# Mutating a nanobody against a cyanobacterial toxin

The target was a toxin from Cyanophyceae, or possibly one domain of it.

Target sequence: MQGYWLSEQAELDYREILAFTLEQWGVDQFNQYADLLENTFDRLVEMPALGSRRDDIKPGFYRYRVGQHYIFYRIAEETVQIARILHIRRNATATFFEGLRF

Starting nanobody, numbered sequentially like the target: QVQLVESGGRLVQTGGSLRLSCAASGDTALVRAMGWFRQAPGKEREFVAAIRLRGGNTYYADSVAGRFTISRDNAKNTVALQMNSLKPEDTAIYYCAASYYVPNFRRIDYWGQGTQVTVSS

Predicted complex (target, then binder):
């Protein structure tokens, strides 16, 4: 794998998660959760098959749990493409992945 | 608020070397990545290099890979860009950039004022 790349919506998801964490728990938890997310992205680059296949949502997609969130991703162009980062209590359906821009 | 101050830009000859520095101050505990962009006259601002402030991963544009090295200085909240084997096409205003946001280094939250690097023939 040559690396990872977040979709525009995944960037917004990431920022929203961290803004919430900062507001609720402060700077240390912000940095700890950001580290967890970033280290997980790196781990998916090393081992893309760690996620569960979710072709039912969209062909070629995977899901991986990190903390209280799922990372939804696909493998394209030797890159882990992070499509969305959604809270585990969200009911992710195919419409959540329409109109993705990388 | 975060303030970024670049230093070290000057005139150098082709093949020469130069070290730029960027110091961050203010609410820096939230800054996750710092890096450098550059803008040559008549061109769009382009990515040069970035570093994660936690973990230390580095990233480079293809045009500078192997010639430039980004690093975190010993001083807190400071990053440096070591530029070797300089070419006339490296002539630009170099801007320090910082983000709450590491992935892609696509969205920049803070910019410095810029420092001029000129590489003569």
């Amino acid at each position: 794998m040559q690396g990872y790349w977040l979709s525009e919506q995944a960037e917004l998801d990431y920022r929203e998660i961290l803004a919430f964490t900062l507001e609720q728990w402060g700077v240390d938890q912000f940095n700890q959760y950001a580290d967890l997310l970033e280290n997980t992205f790196d781990r998916l680059v090393e081992m893309p098959a760690l996620g569960s296949r979710r072709d039912d949502i969209k062909p070629g997609f995977y899901r991986y749990r990190v903390g209280q969130h799922y990372i939804f991703y696909r493998i394209a162009e030797e890159t882990v493409q992070i499509a969305r980062i959604l809270h585990i209590r969200r009911n992710a359906t195919a419409t959540f992945f329409e109109g993705l821009r990388f | 608020q975060v303030q970024l101050v670049e230093s070290g830009g000057r005139l150098v000859q082709t093949g020469g070397s130069l070290r730029l520095s960027c110091a961050a101050s203010g609410d820096t505990a939230l800054v996750r990545a710092m890096g450098w962009f550059r803008q040559a006259p008549g061109k769009e601002r382009e990515f040069v290099a970035a570093i994660r402030l936690r973990g230390g991963n580095t990233y480079y544009a293809d045009s500078v890979a192997g010639r430039f090295t980004i690093s975190r200085d010993n001083a807190k909240n400071t990053v440096a860009l070591q530029m070797n084997s300089l070419k006339p096409e490296d002539t630009a205003i170099y801007y320090c950039a910082a983000s709450y946001y590491v992935p892609n280094f696509r969205r920049i939250d803070y910019w410095g004022q810029g420092t001029q690097v000129t590489v003569s023939s």

All structures and binding effects described here were computed rather than measured.

## Trial 1: P103V

With P103V in CDR3, the binder was predicted to bind about as strongly as the starting design, which remained the current lead. Proline had packed against target Y4, L6, Y14 and F41, whereas valine only grazed Y4. The contacts did not explain why that loss cost so little.

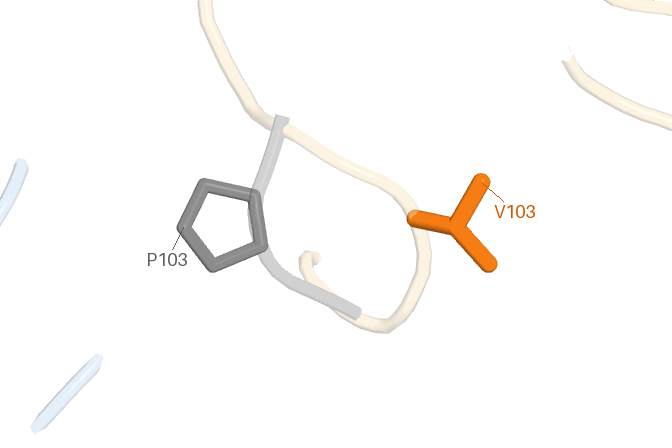
P103V with the old binder laid onto the new pose, old side chain gray and new orange; no target residue (blue in these close-ups) is near enough to appear. Only one of the repeated predictions is pictured each time, with dashes for its possible hydrogen bonds; the text goes by what most predictions agree on, which may be fewer bonds.

## Trial 2: L30T, G55S, R107N

Once L30T, G55S and R107N were in place, the binder was predicted to bind more tightly and became the current lead. In CDR1, threonine kept leucine's packing against target L22, V27 and F30. Position 55 in CDR2 made no steady contact either way. In CDR3, R107 had pressed against target R15, while asparagine only brushed E11 and R15. Relieving that repulsion between positive charges plausibly helped, though no mutation was isolated.

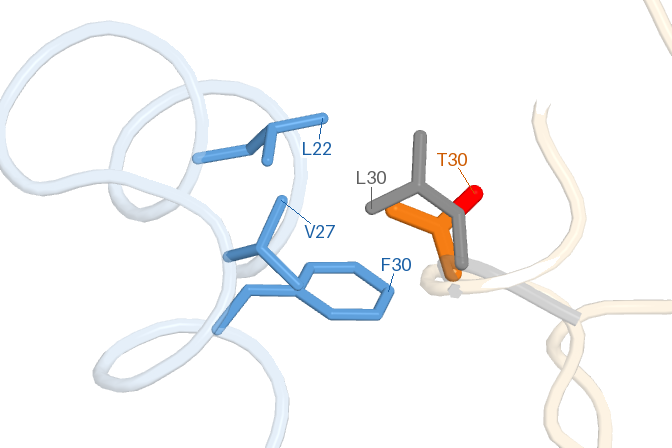
L30T beside target L22, V27 and F30.

## Trial 3: S99G

S99G rendered the binder more potent in predicted binding and was carried forward. Neither residue at this CDR3 position made steady target contact, and binder Y101 stopped packing against target R15. Glycine may have let the loop settle differently, but the contacts did not account for the gain.

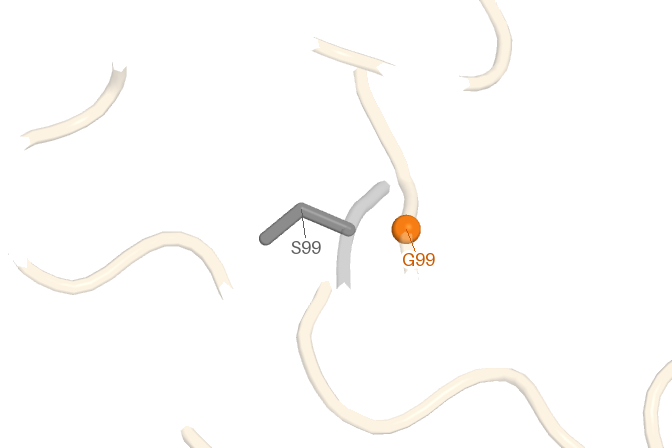
S99G, with no target residue near enough to appear.

## Trial 4: R32V, R52V, N104Y

Under R32V, R52V and N104Y, predicted binding was far worse, and the current lead stood. The variant could not be placed reliably on the target. Binder R32 had packed against target F30 and A34, hydrogen-bonded to N31 and formed salt bridges with D35 and E38. Binder R52 had engaged target Y4 and E38, and binder N104 had contacted target W5 and the L6 backbone. Removing positive charge opposite an acidic helix face was a likely contributor.

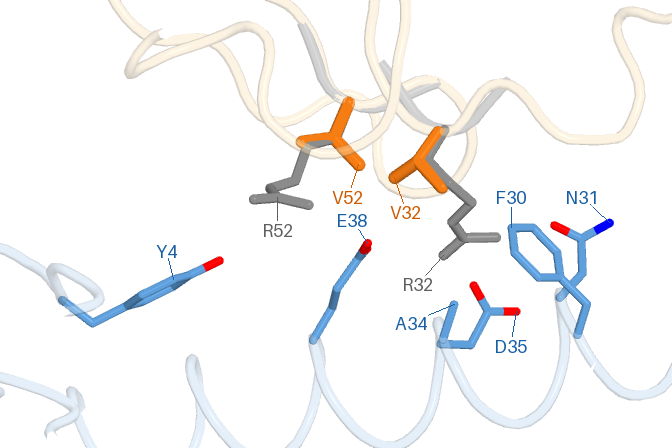
R32V and R52V laid onto the earlier pose, with target Y4, F30, N31, A34, D35 and E38.

## Trial 5: A29S

Grafting A29S onto the current lead left its predicted grip essentially unchanged, and the mutation was not kept. Serine added packing against target V27 and preserved the hydrogen bond to target N31, which came from the binder's backbone and needed no particular side chain.

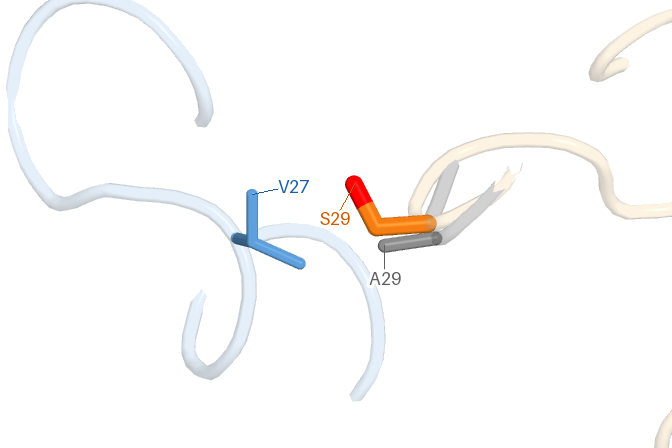
A29S beside target V27.

## Trial 6: R54A, Y101D, N104D

The R54A, Y101D and N104D variant was predicted to bind more weakly than the current lead and was dropped. Alanine lost the salt bridge to target D35. Binder D101 packed against target Y14 but no longer L6. Binder D104 lost the hydrogen bond to the target L6 backbone and put negative charge near target E11. Any of these could have contributed.

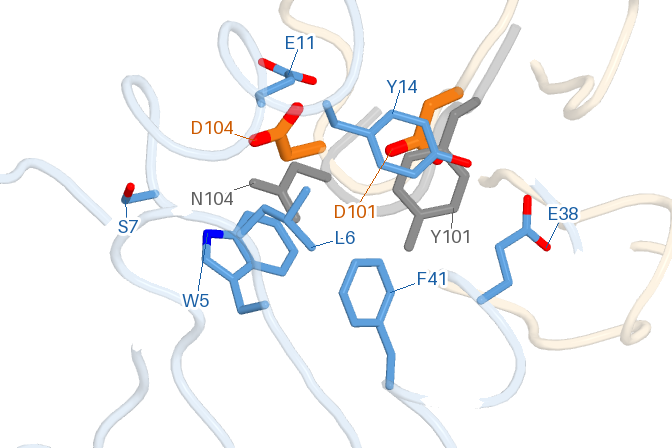
Y101D and N104D among target W5, L6, S7, E11, Y14, E38 and F41.

## Trial 7: T30S, R32E, D109T

Once T30S, R32E and D109T were introduced, the binder was expected to bind far more loosely, and they were discarded. No dependable pose emerged. On the earlier geometry, glutamate would have faced the acidic target D35 and E38. Serine offered less bulk to target L22, V27 and F30, and threonine could not replace binder D109's salt bridge to target R15.

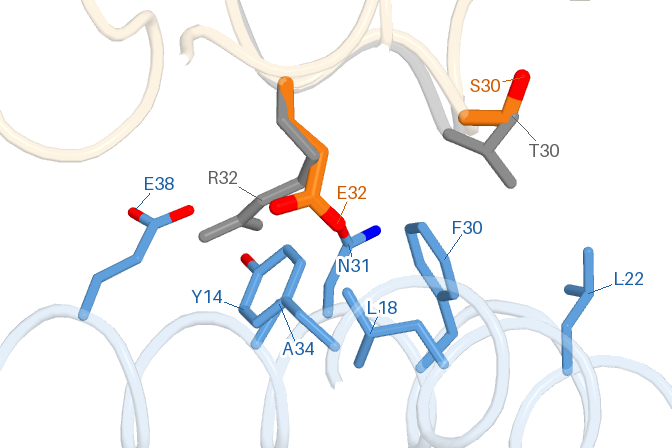
R32E and T30S laid onto the earlier pose, near target Y14, L18, L22, F30, N31, A34 and E38.

## Trial 8: T30N, R54K, Y100G

T30N, R54K and Y100G rendered the binder far less potent in predicted binding and were set aside. Asparagine left the target's L22, V27 and F30 patch, and glycine gave up tyrosine's packing against target L18 and F30. Lysine kept the salt bridge to target D35. The pose shifted, and binder A29 and R32 lost their hydrogen bonds to target N31, suggesting that CDR1 had been unseated.

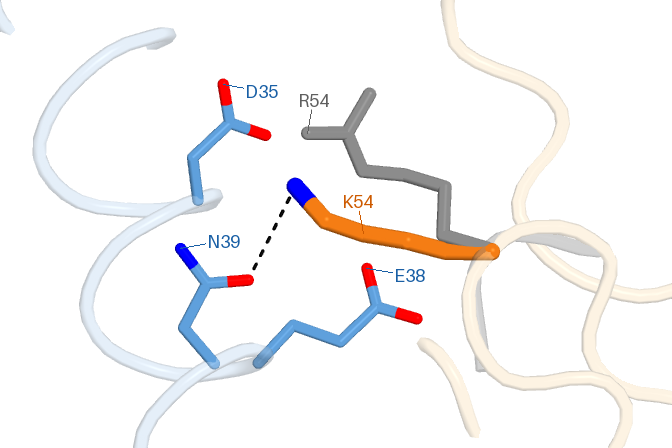
R54K with target D35, E38 and N39, the old binder laid onto the new pose.

## Trial 9: A29S, P103V, F105W

Under A29S, P103V and F105W, predicted binding was better, and this variant became the current lead. Serine kept the backbone hydrogen bond to target N31. Position 103 moved its packing from target Y4 to W5, while position 105 made no steady contact before or after. Binder Y59 gained packing on target W5, binder Y101 hydrogen-bonded to the target L6 backbone, and binder R52 switched its hydrogen bond from target Y4 to Y14.

A29S and P103V had each been neutral alone, the latter on the starting design. The gain could therefore have come from an indirect effect of F105W or from the combination.

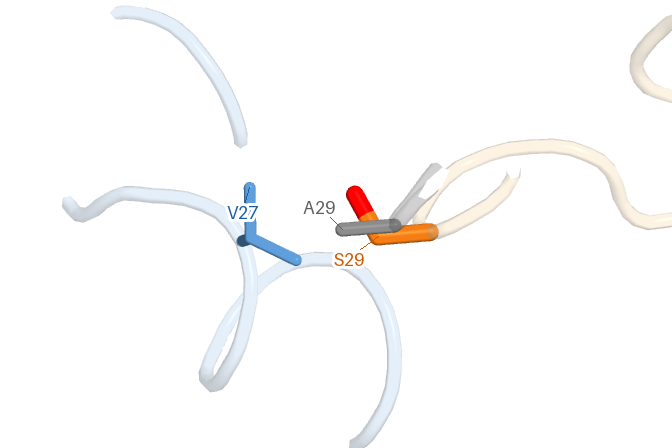
A29S next to target V27.

## Trial 10: R54W, S55T, Y101F

Grafting R54W, S55T and Y101F onto the current lead greatly loosened its predicted grip, so none was kept. Tryptophan traded the salt bridge to target D35 for packing and a hydrogen bond to N31, while threonine barely reached the target. Phenylalanine still packed against target L6 but, lacking a hydroxyl, lost the hydrogen bond to its backbone. Binder Y59 also left target W5, so a weaker hold on that strand may have mattered.

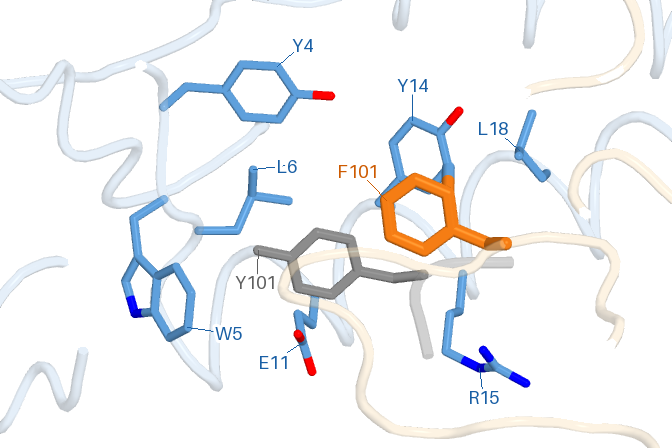
Y101F among target Y4, W5, L6, E11, Y14, R15 and L18.

## Trial 11: R52G, R54S, Y100L

The R52G, R54S and Y100L variant was predicted to bind about as strongly as the current lead, which stayed. Glycine lost the bonds to target Y14 and E38, serine reached target D35 with a hydrogen bond, and leucine retained packing on target Y14, R15 and F30. Binder Y59 gained a hydrogen bond to target Y4. Neither CDR2 arginine appeared indispensable in this combination.

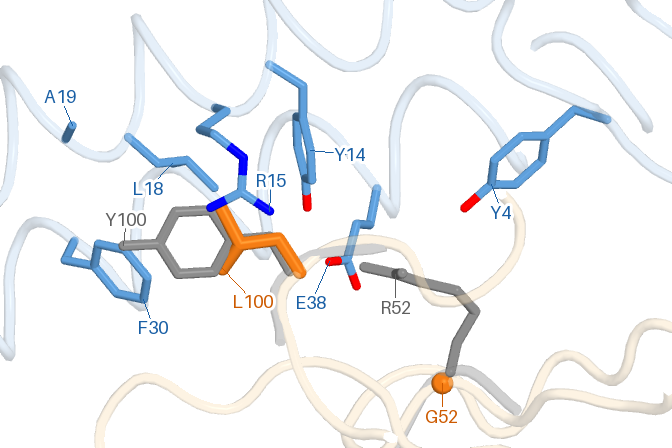
Y100L and R52G with target Y4, Y14, R15, L18, A19, F30 and E38.

## Trial 12: T30N, R32T, Y100Q

Once T30N, R32T and Y100Q were made, modelled binding was far looser, and the variant was dropped. Its placement was too uncertain to read new contacts. All three original side chains had packed against target F30, so that shared packing was probably weakened, and threonine could not supply R32's salt bridges.

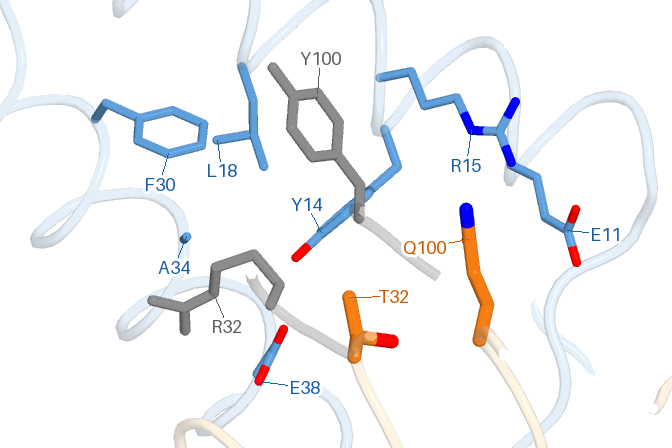
R32T and Y100Q with target E11, Y14, R15, L18, F30, A34 and E38.

## Trial 13: R52Y

R52Y rendered the binder less potent in predicted binding and was not kept. Tyrosine only skimmed target Y4 and E38, losing the E38 salt bridge and the Y14 hydrogen bond. Since glycine had been tolerated alongside other mutations, lost charge seemed an incomplete explanation; the bulky ring may also have fitted poorly.

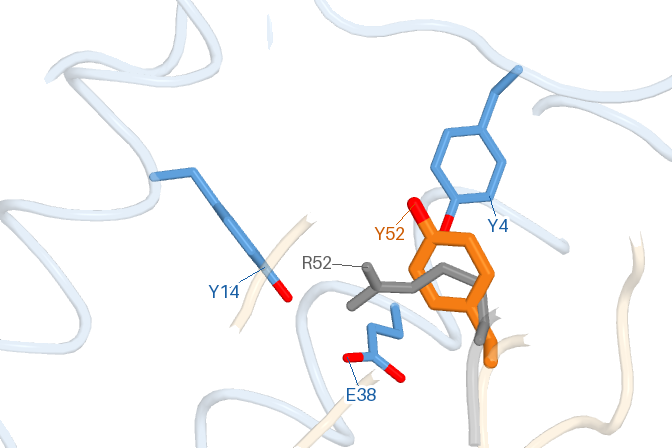
R52Y near target Y4, Y14 and E38.

## Trial 14: T30L, R52S, Y100Q

Under T30L, R52S and Y100Q, predicted binding was far worse, leaving the current lead in place. Leucine covered the same target patch as threonine, but serine made no steady contact and glutamine only grazed target F30. The pose shifted, separating binder N57 from target D42 and binder Y59 from target W5, and breaking binder Y101's hydrogen bond to target L6. That wider disruption probably contributed.

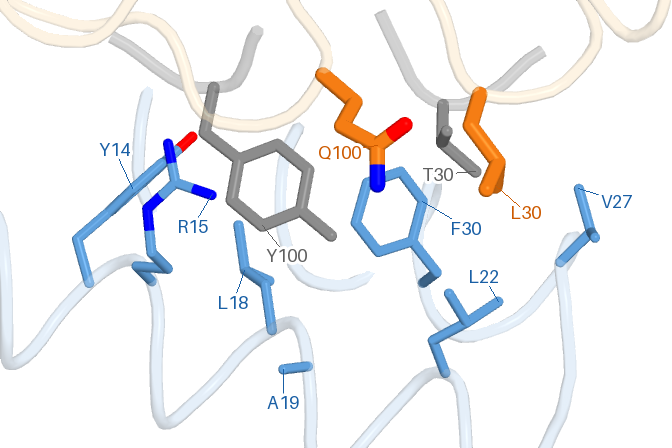
T30L and Y100Q with target Y14, R15, L18, A19, L22, V27 and F30.

## Trial 15: S29Y, R32K, R54K

Grafting S29Y, R32K and R54K onto the current lead sharply loosened its predicted grip, and they were discarded. No credible pose was found, although both positive charges remained. Lysine may have been unable to reproduce R32's spread of bonds to target N31, D35 and E38, or tyrosine may have crowded CDR1.

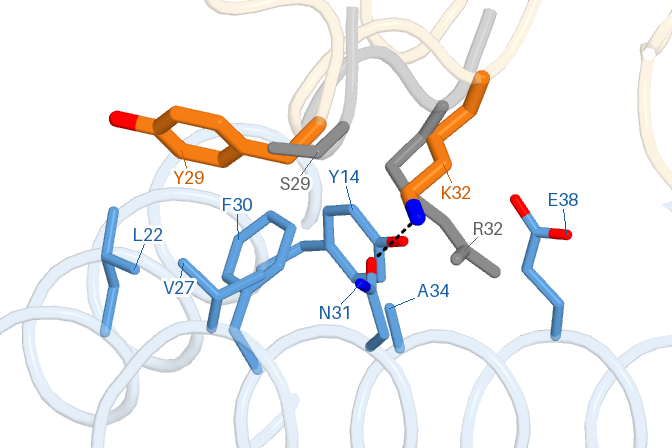
R32K and S29Y with target Y14, L22, V27, F30, N31, A34 and E38.

## Trial 16: Y100N

The Y100N variant was predicted to bind about as strongly as the current lead and did not replace it. Tyrosine had packed against target Y14, R15, L18 and F30, whereas asparagine scarcely reached F30. The contacts did not explain this tolerance, which cautioned against blaming earlier losses on position 100 alone.

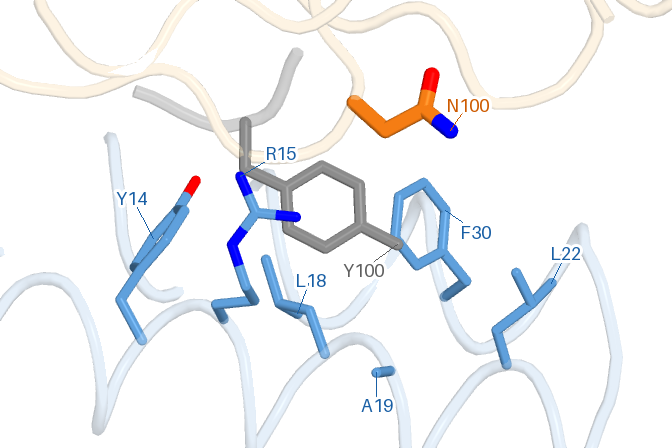
Y100N with target Y14, R15, L18, A19, L22 and F30.

## Trial 17: R52S, S55G, Y101R

Once R52S, S55G and Y101R were in place, the binder was expected to bind far more loosely, and they were dropped. Serine lost the bonds to target Y14 and E38, and glycine lost a faint contact with target D42. Binder R101 gained a salt bridge to target E11 but lost the hydrogen bond to the L6 backbone. The new pairing apparently could not offset the losses.

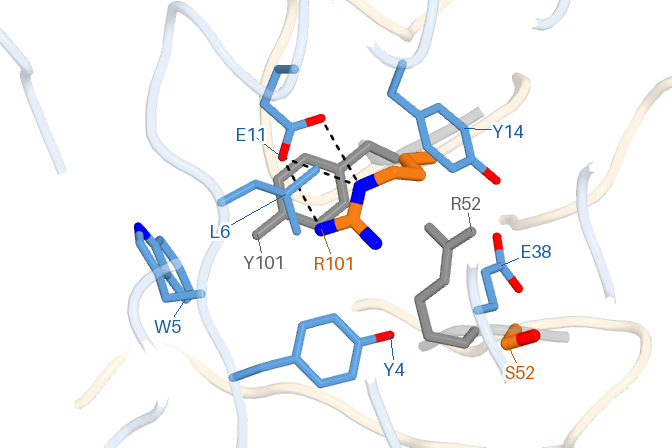
Y101R and R52S with target Y4, W5, L6, E11, Y14 and E38.

## Trial 18: R32S, R54L, Y101Q

R32S, R54L and Y101Q rendered the binder far less potent in predicted binding and were set aside. The mutations removed both arginines paired with target D35 and the ring against target L6. As with every variant that replaced binder R32, no reliable pose remained.

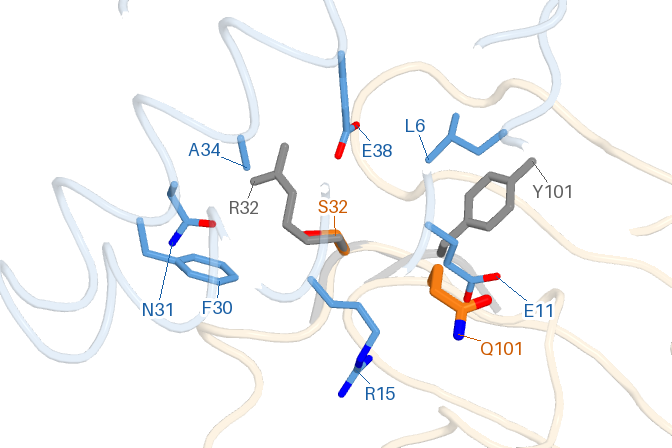
R32S and Y101Q laid onto the earlier pose, with target L6, E11, R15, F30, N31, A34 and E38.

## Trial 19: N104G

Under N104G, predicted binding was far worse, and the current lead stood. Asparagine had only brushed target E8 and E11, and glycine only brushed W5, so direct contacts explained little. Binder Y59 left target W5, and binder R52 and Y100 left target Y14, suggesting that N104 helped hold the loops in shape.

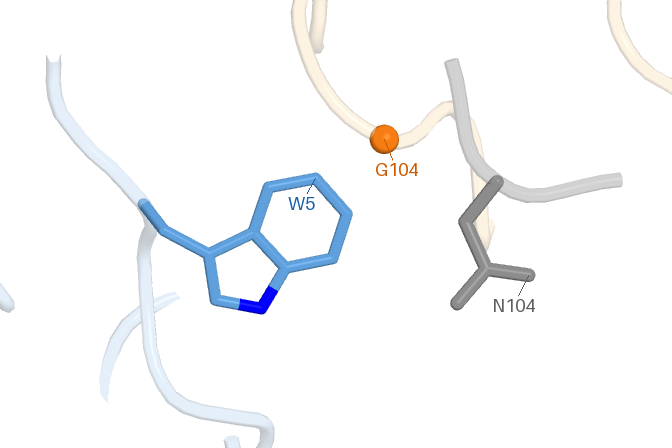
N104G near target W5, the old binder laid onto the new pose.

## The best design

The best design came from trial 9 and carried A29S, L30T, G55S, S99G, P103V, F105W and R107N. It was predicted to bind far better than the start, with a confidently modelled interface.

Final sequence: QVQLVESGGRLVQTGGSLRLSCAASGDTSTVRAMGWFRQAPGKEREFVAAIRLRSGNTYYADSVAGRFTISRDNAKNTVALQMNSLKPEDTAIYYCAAGYYVVNWRNIDYWGQGTQVTVSS

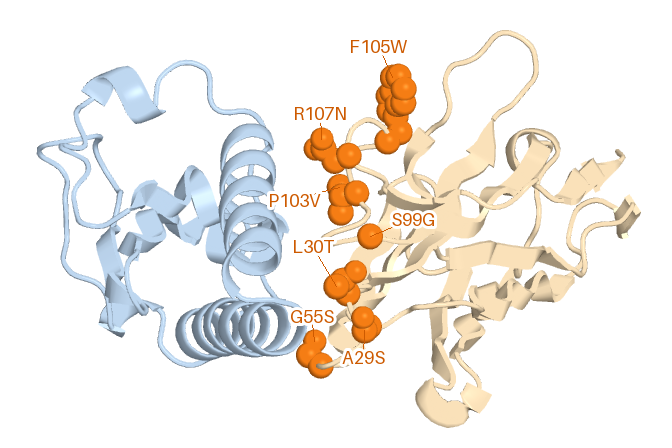
The final complex, target pale blue and binder pale orange, with side chains that differ from the start as orange spheres.

## What the predictions favored on this target

The predictions favored arginine at binder position 32, spanning target F30, N31, A34, D35 and E38. Every replacement, even lysine, accompanied a large loss, though none was tested alone. Nearby, they favored a small residue at binder position 29 and threonine at 30 against target L22, V27 and F30.

Along the target's W5 and L6 strand, they favored packing from binder F47, Y59 and V103, plus tyrosine at 101, offering both a ring and a hydrogen bond. Near target R15, they favored neutral N107 and acidic D109. Binder G99 and N104 mattered despite little direct contact, while positions 52, 54 and 100 tolerated some smaller side chains.

The changes to avoid were tyrosine at binder position 52, glycine at 104 and, less certainly, like charges facing target E11, R15, D35 or E38.